The target is a HEPN domain-containing protein from the TACK group.

Target sequence: MSRVREEAKDWFDGALVDLEEARSALLNNRANWALFAAHQAVEKALKAAFIVLKRSRPPRTHDLTRLVSGLGLELPCELKAGLSELSPYYVIAMYPNAGLERPWETIDKTLANRLVDVAESVVREVGRVAGLG

Starting minibinder: GYERLARIYKKYLPDPEIAELYAKLVLQIAPQKGGQREWVEKYLRGVVEYFREREGIDMDYEEVLRAVL

Predicted structure:
Amino acid sequence: MSRVREEAKDWFDGALVDLEEARSALLNNRANWALFAAHQAVEKALKAAFIVLKRSRPPRTHDLTRLVSGLGLELPCELKAGLSELSPYYVIAMYPNAGLERPWETIDKTLANRLVDVAESVVREVGRVAGLG
Amino acid sequence: GYERLARIYKKYLPDPEIAELYAKLVLQIAPQKGGQREWVEKYLRGVVEYFREREGIDMDYEEVLRAVL
């Protein structure tokens, strides 16, 4: 495995770890952290794909839709919509109590489970396309 | 809507990307609670109070409310 693919593989393995964190947070009724971990999993996977497919440093953005667009990655419309929905949950770690009096109770658990499923599907597709998973 | 709310948050937050993501998050969460005006108003007061107390940022509540509703 080339040095470039080894670095990307490390990033992608980090994405897989974050998916496991997201599932664990769901099981423990922490929807706020499940969505943040799901966001991080997708972000890491997409950045790993930049290294392999574009041979460039990943853009310094936390907006998942910008990363997908920058890669030119073709995803089913449902997954693209789900990533647009997931992308803002990055800020929950920046401002966890900014108006959410109990984020683990306020965030819909069905939504959180669905968006974690979206994240897993995207990470797996990215792994397939980039030859990392 | 989103563009108005994002513009408001860009006035107060140092990172414009974070302001954009935050505006999206606020608008995603409000409908999940049935869109009840009372809940939205309580939520937005909490947002304004949080930024004042924790970040030293004094947002205009009426401006934020108008951008969401």
């Amino acid at each position: 495995m080339s040095r470039v693919r080894e670095e990307a593989k490390d990033w992608f393995d980090g994405a897989l770890v974050d998916l496991e964190e997201a599932r664990s947070a769901l099981l423990n009724n922490r929807a706020n952290w499940a969505l943040f971990a799901a966001h991080q999993a997708v972000e890491k996977a997409l950045k790993a794909a930049f290294i392999v497919l574009k041979r460039s440093r990943p853009p310094r953005t936390h907006d998942l839709t910008r990363l997908v667009s920058g890669l030119g990655l073709e995803l089913p419309c449902e997954l693209k919509a789900g990533l647009s929905e997931l992308s803002p949950y990055y800020v929950i770690a920046m401002y966890p109590n900014a108006g959410l009096e109990r984020p683990w109770e306020t965030i819909d658990k069905t939504l959180a489970n669905r968006l974690v499923d979206v994240a897993e599907s995207v990470v797996r597709e990215v792994g397939r396309v980039a030859g990392l998973g | 809507g989103y563009e108005r709310l994002a513009r408001i948050y860009k006035k107060y937050l140092p990172d414009p990307e974070i302001a954009e993501l935050y505006a999206k998050l606020v608008l995603q969460i409000a409908p999940q609670k049935g869109g009840q005006r009372e809940w939205v108003e309580k939520y937005l007061r909490g947002v304004v109070e949080y930024f004042r107390e924790r970040e030293g940022i004094d947002m205009d509540y009426e401006e934020v409310l108008r951008a969401v509703l």

Every structure and binding outcome described here is computed, and none has been measured.

The first trial, I18Y+I29M, probably gives a much worse binder. In the starting design, the first parent, Ile18 of helix 2 rests against the target's Tyr90, Val91 and Tyr95, while Ile29 meets its Leu100. Tyrosine may be too bulky at position 18, but the variant cannot be placed reliably, so the cause is unresolved.

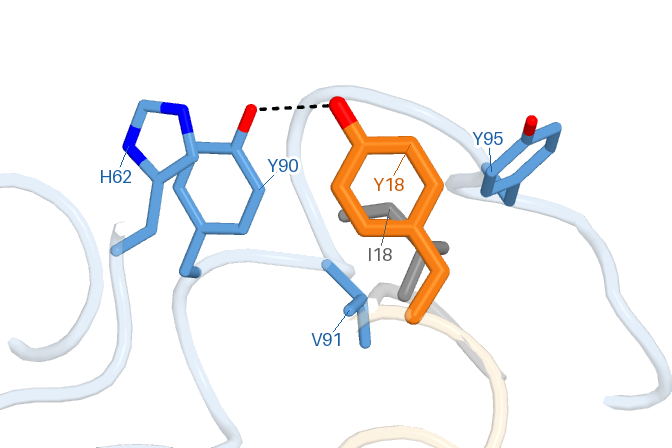
I18Y beside the target's His62, Tyr90, Val91 and Tyr95, with the old side chain gray, the new one orange and target residues blue. In every panel, a dashed line is a polar contact in that particular model; the text goes by what most predictions agree on, which may be fewer bonds.

Between Y2F+Y43L and the parent, the predicted advantage goes to the variant, which becomes the new parent. Position 2, in helix 1, has no steady target contact either way. In helix 3, Tyr43 lay against the target's Gly99 and Leu100, whereas leucine only grazes Leu100. The smaller side chain may let the binder settle differently, since its Leu13 and Gln28 now reach the target's Tyr95 and Tyr89, respectively.

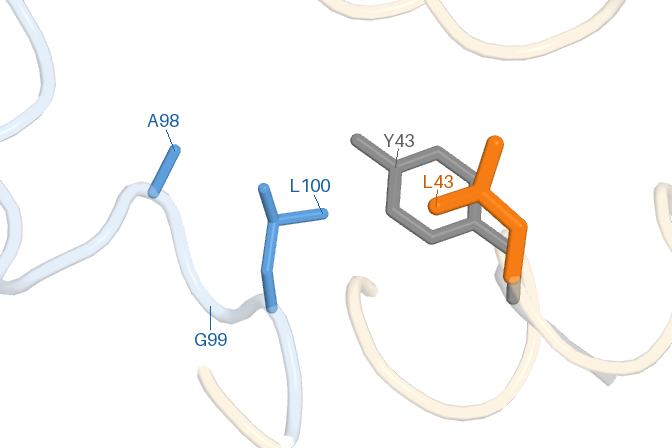
Y43L near the target's Ala98, Gly99 and Leu100.

If P14F+Y50V is introduced, binding is expected to stay about the same, and the parent is kept. Loop position 14 contributes little contact with either side chain. At position 50 in helix 3, valine keeps the target's Gly99 but loses Tyr95, suggesting that an aromatic ring is dispensable here.

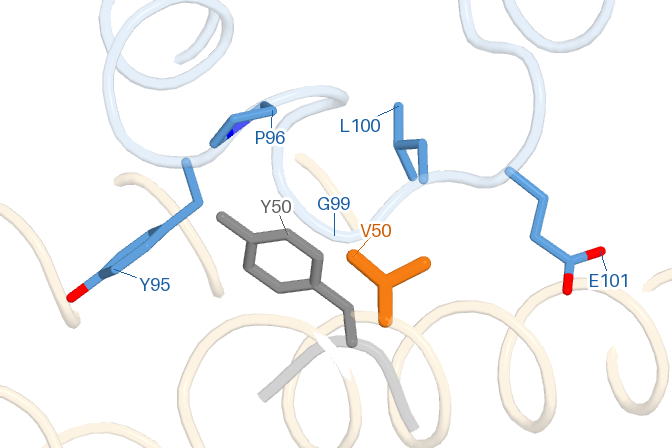
Y50V near the target's Tyr95, Pro96 and Gly99.

Of the parent and Y22L+K33V, neither is predicted to bind better, so the parent stays. Leu22 in helix 2 retains the target's Val91 but gives up tyrosine's contacts with Tyr95 and Ala98, including a backbone hydrogen bond. Loop residue 33 remains peripheral. Gains elsewhere, such as a salt bridge from binder Lys42 to target Glu101, may compensate.

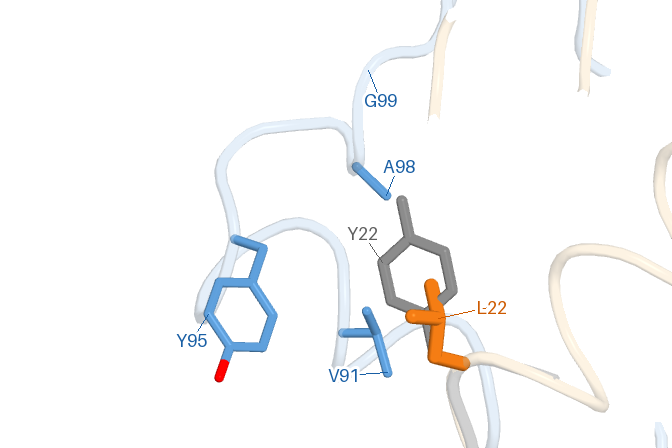
Y22L near the target's Val91, Tyr95 and Ala98.

Calculations indicate that I29S+G46T strongly disfavors complex formation. Serine removes the hydrophobic side chain that met the target's Leu100, and threonine adds bulk where helix 3 skims its Gly99. Either could be costly, but there is no dependable model of this complex.

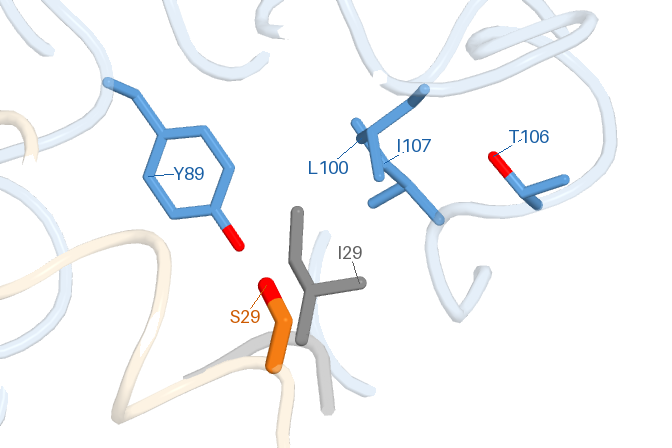
I29S near the target's Tyr89, Leu100, Thr106 and Ile107.

Q32W+Y50Q probably makes a much better binder and is carried forward. In the binder's loop, Trp32 exchanges a hydrogen bond to the target's Asp108 backbone for packing against Thr106 and Ile107. Gln50 leaves the target's Tyr95 and hydrogen-bonds to the backbone of Gly99. Both changes look well matched, with a broad ring covering nonpolar surface and a flexible amide meeting an exposed loop backbone, although their shares cannot be separated.

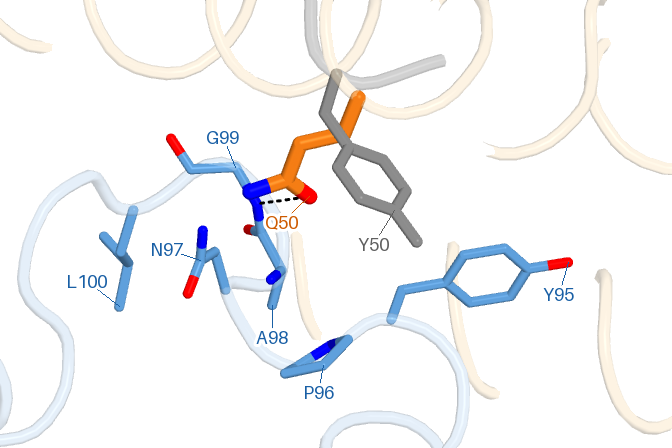
Y50Q beside the target's Tyr95 to Leu100.

Against K42N+L43A, the parent holds a large predicted advantage. Both substitutions shorten side chains on helix 3, where Leu43 now meets the target's Gly99 and Lys42 lies at the edge of Glu101. No reliable complex emerges, perhaps because alanine leaves a gap and asparagine lacks a complementary charge.

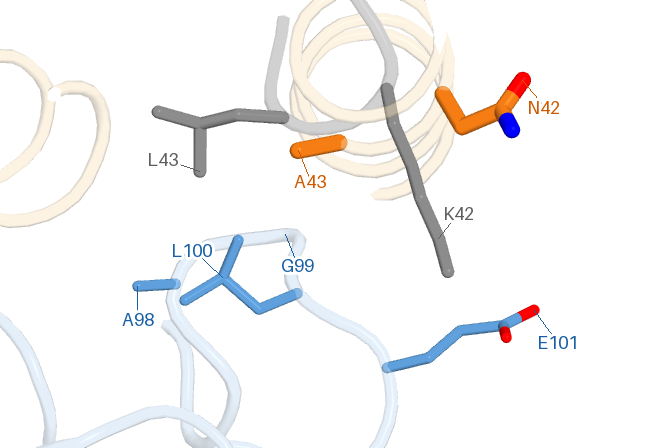
K42N+L43A near the target's Gly99, Leu100 and Glu101.

With Q28L+Q50Y, binding is expected to weaken greatly. Leu28 in helix 2 loses a hydrogen bond to the target's Glu85 backbone but touches both Glu85 and Pro88. Tyr50 shifts onto the target's Tyr95 and Pro96, abandoning the hydrogen bond to Gly99, and binder Val47 also loses Gly99. The new packing apparently fails to repay these losses.

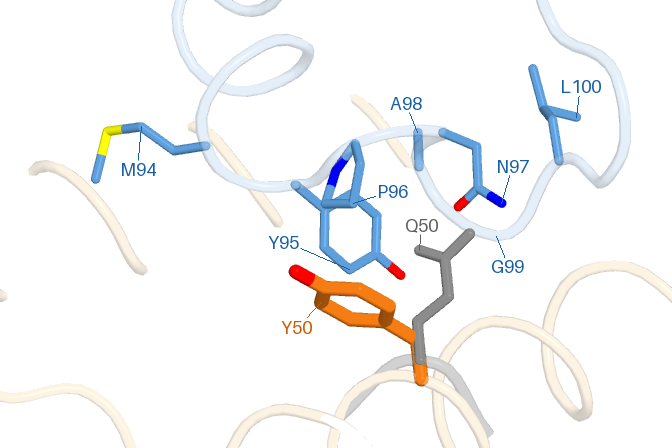
Q50Y beside the target's Met94 to Leu100.

Of the parent and I29K+Q50Y, the parent is by far the better predicted binder. Lys29 leaves the target's Leu100 and only brushes Thr106 and Ile107, while Tyr50 again forfeits the Gly99 hydrogen bond. Two poor results sharing Q50Y suggest that glutamine matters, though a charge at the nonpolar site of residue 29 may also hurt.

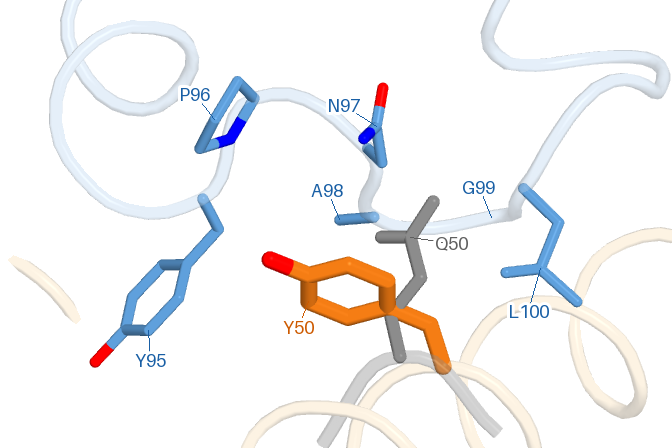
Q50Y near the target's Tyr95, Asn97, Ala98 and Gly99.

I29V+L43S is calculated to work strongly against association and yields no trustworthy pose. Both substitutions trim hydrophobic side chains facing the target's Gly99 and Leu100, so this loop may be left poorly covered.

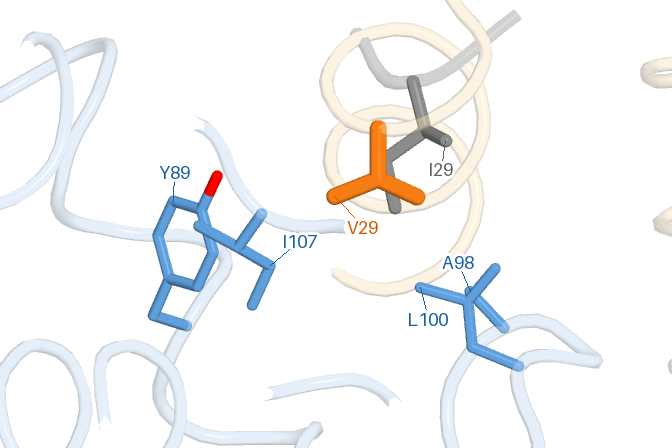
I29V near the target's Tyr89, Ala98, Leu100 and Ile107.

E20Y+Y22I is probably a far worse binder, and its placement is uncertain. In helix 2, Glu20 formed a salt bridge with the target's Arg66, and Tyr22 covered Val91, Tyr95 and Ala98. Because leucine was tolerated at position 22 in an earlier parent, the lost charge is a plausible cause, although β-branched isoleucine may fit less well.

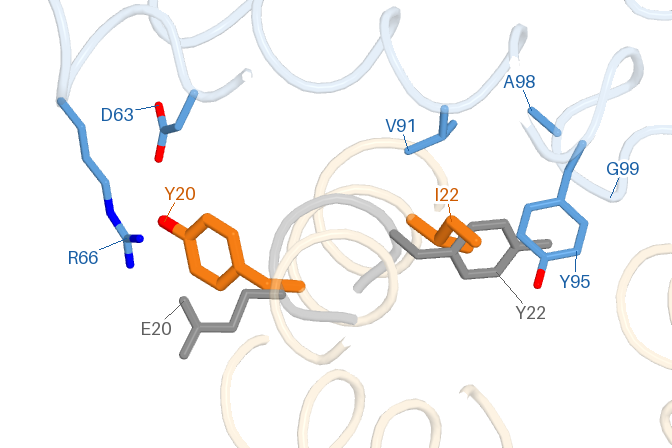
E20Y+Y22I near the target's Arg66, Val91, Tyr95 and Ala98.

Comparing E20Q+E55A with the parent, the prediction heavily favors the parent. Glutamine keeps the shape of Glu20 but not its charge, and alanine removes the helix 3 side chain lying against the target's Tyr95. The variant has no convincing pose, but the result again hints that the target's Arg66 prefers an acidic partner.

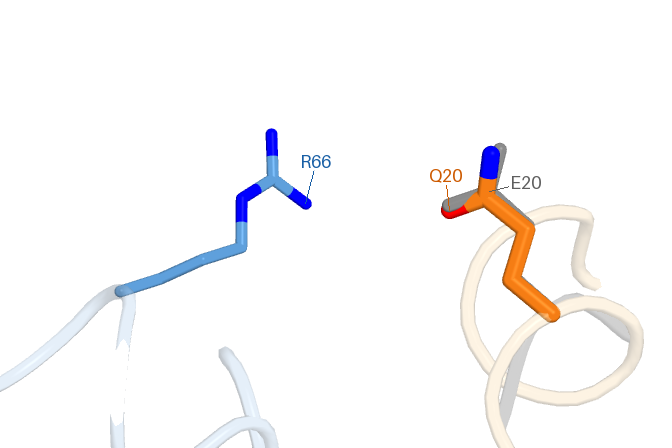
E20Q beside the target's Arg66.

If L25V+R54I is introduced, predicted binding falls sharply and the pose becomes uncertain. Leu25, central to helix 2, touches the target's Pro88, Tyr89, Val91 and Ala98, which the shorter valine may be unable to span. Isoleucine also replaces the long Arg54 side chain that reached the target's Pro96 from helix 3.

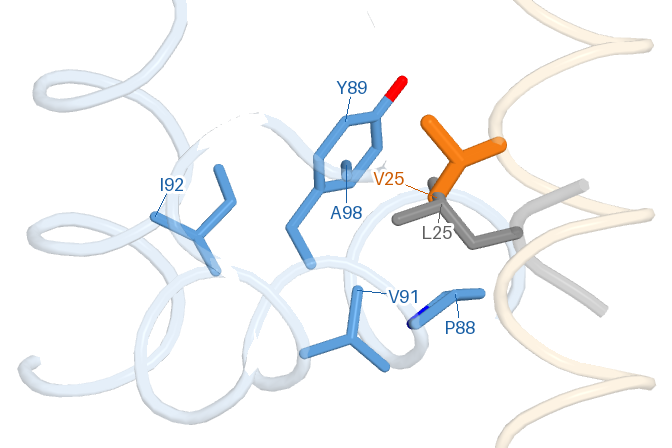
L25V among the target's Pro88, Tyr89, Val91 and Ala98.

The parent is expected to bind far better than L43A+F51Y, for which no reliable complex is found. Phe51 in helix 3 has no steady target contact in this parent, whereas Leu43 meets the target's Gly99. Every variant with alanine or serine at position 43 has fared badly, suggesting that it needs some hydrophobic bulk.

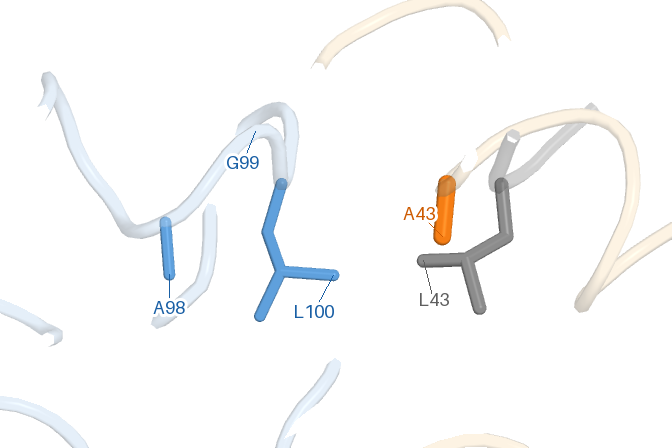
L43A near the target's Ala98, Gly99 and Leu100.

Calculations show L21K+G46S strongly disfavoring the complex, with no dependable pose. Leu21 in helix 2 sits against the target's Asp63, Pro88 and Val91, and burying a lysine there could be costly despite the nearby acid. Serine may also crowd the close approach of binder position 46 to the target's Gly99.

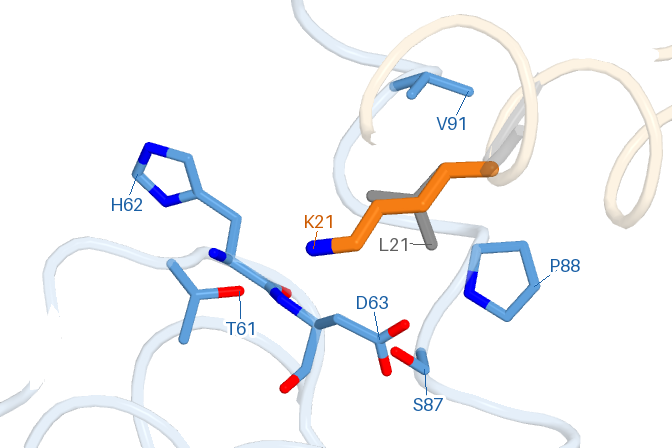
L21K, laid onto the parent's pose, near the target's Asp63, Pro88 and Val91.

Q28L+I29Y is probably a better binder and becomes the parent. Leu28 again trades its hydrogen bond for packing on the target's Glu85 and Pro88. Tyr29 keeps the target's Leu100 and adds Tyr89 and Ala98, so its ring appears to span a patch that isoleucine only partly covered. Since Q28L is acceptable here, Q50Y is the likelier cause of their earlier joint loss.

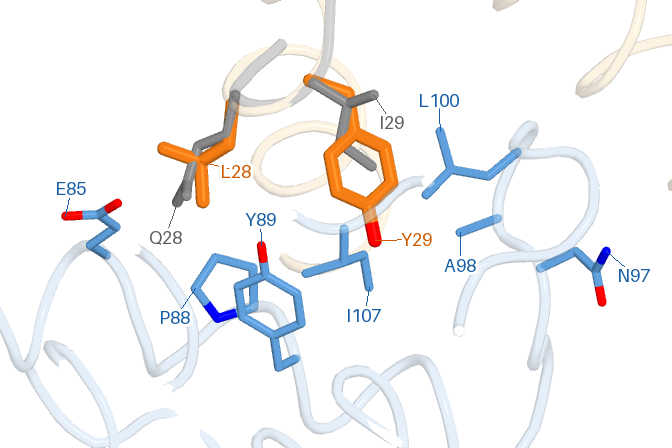
Q28L+I29Y near the target's Glu85, Pro88, Tyr89, Ala98 and Leu100.

Between L21F+K24M and the parent, the modelled advantage lies firmly with the parent. Phenylalanine may overfill the space Leu21 occupies beside the target's Asp63, Pro88 and Tyr90, while methionine cannot reproduce the salt bridge from binder Lys24 to Asp63. No credible pose is available to test either explanation.

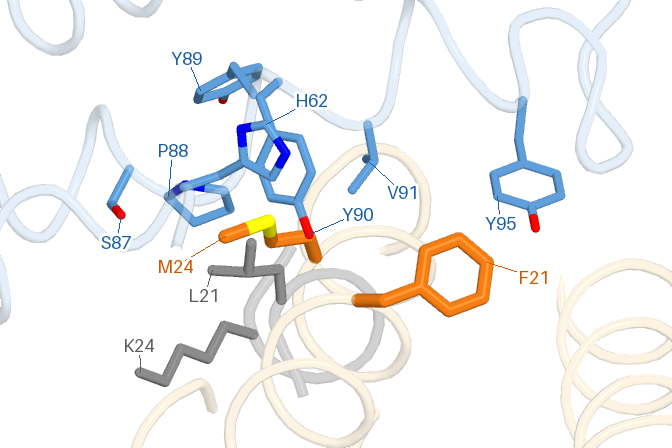
L21F+K24M near the target's His62, Pro88, Tyr90 and Val91.

With L25K+W39F, binding is expected to become much weaker, and the complex cannot be modelled reliably. Lysine brings a charge into the largely nonpolar site of Leu25. Phenylalanine shrinks the helix 3 ring that covered the target's Leu100 and Thr106. Both may erode hydrophobic packing.

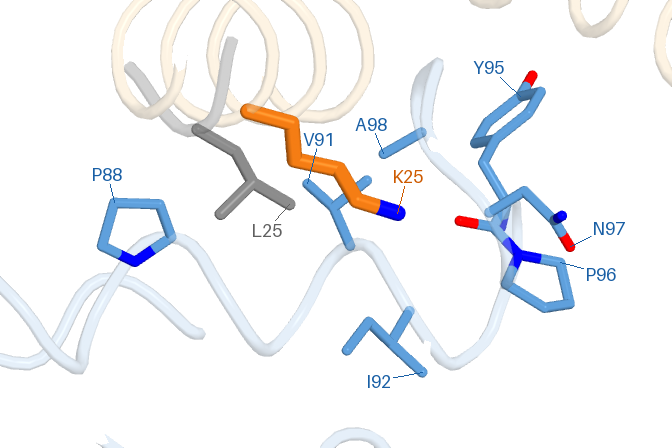
L25K, laid onto the parent's pose, near the target's Pro88, Val91 and Ala98.

Of the parent and V47A+F51L, the parent is much the stronger predicted binder. Leu51 preserves phenylalanine's contact with the target's Tyr95, but Ala47 scarcely reaches Gly99, against which valine packed. Binder Leu43 also loses Gly99, and Gln50 loses a hydrogen bond to the target's Ala98 backbone, suggesting that helix 3 sits less snugly on this loop.

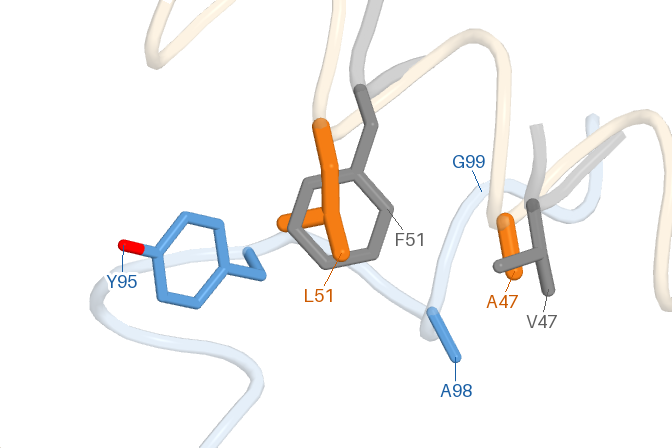
V47A+F51L near the target's Tyr95, Ala98 and Gly99.

The best design overall is therefore Y2F+Q28L+I29Y+Q32W+Y43L+Y50Q. It has a confidently modelled interface and is predicted to bind far better than the starting design.

Final sequence: GFERLARIYKKYLPDPEIAELYAKLVLLYAPWKGGQREWVEKLLRGVVEQFREREGIDMDYEEVLRAVL

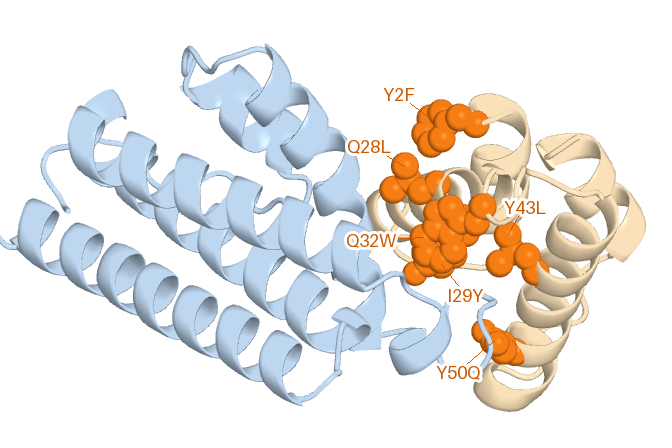
The final complex, with the target pale blue, the binder pale orange and side chains that differ from the start as orange spheres.

The predictions favor a binder whose helix 2 lays hydrophobic side chains along the target's Pro88 to Ala98, with isoleucine at position 18, leucines at 21, 25 and 28, and tyrosine or possibly leucine at 22. Complementary charges border this surface: binder Glu17 pairs with the target's Arg66, Lys24 with Asp63 and Lys42 with Glu101. Glu20 also seems worth keeping, although its salt bridge is absent from the final model. Large aromatics at binder positions 29, 32 and 39 suit the surface around the target's Leu100. Facing the target's Ala98 to Leu100 backbone, helix 3 is best served by leucine at 43, glycine at 46, valine at 47 and a hydrogen-bonding glutamine at 50.

Because all substitutions came in pairs, these preferences remain inferences. The predictions argue against lysine at binder positions 21, 25 and 29, bulky rings at 18 and 21, trimming the side chains at 25, 29, 43 and 47, removing the bordering charges, and restoring tyrosine at 50.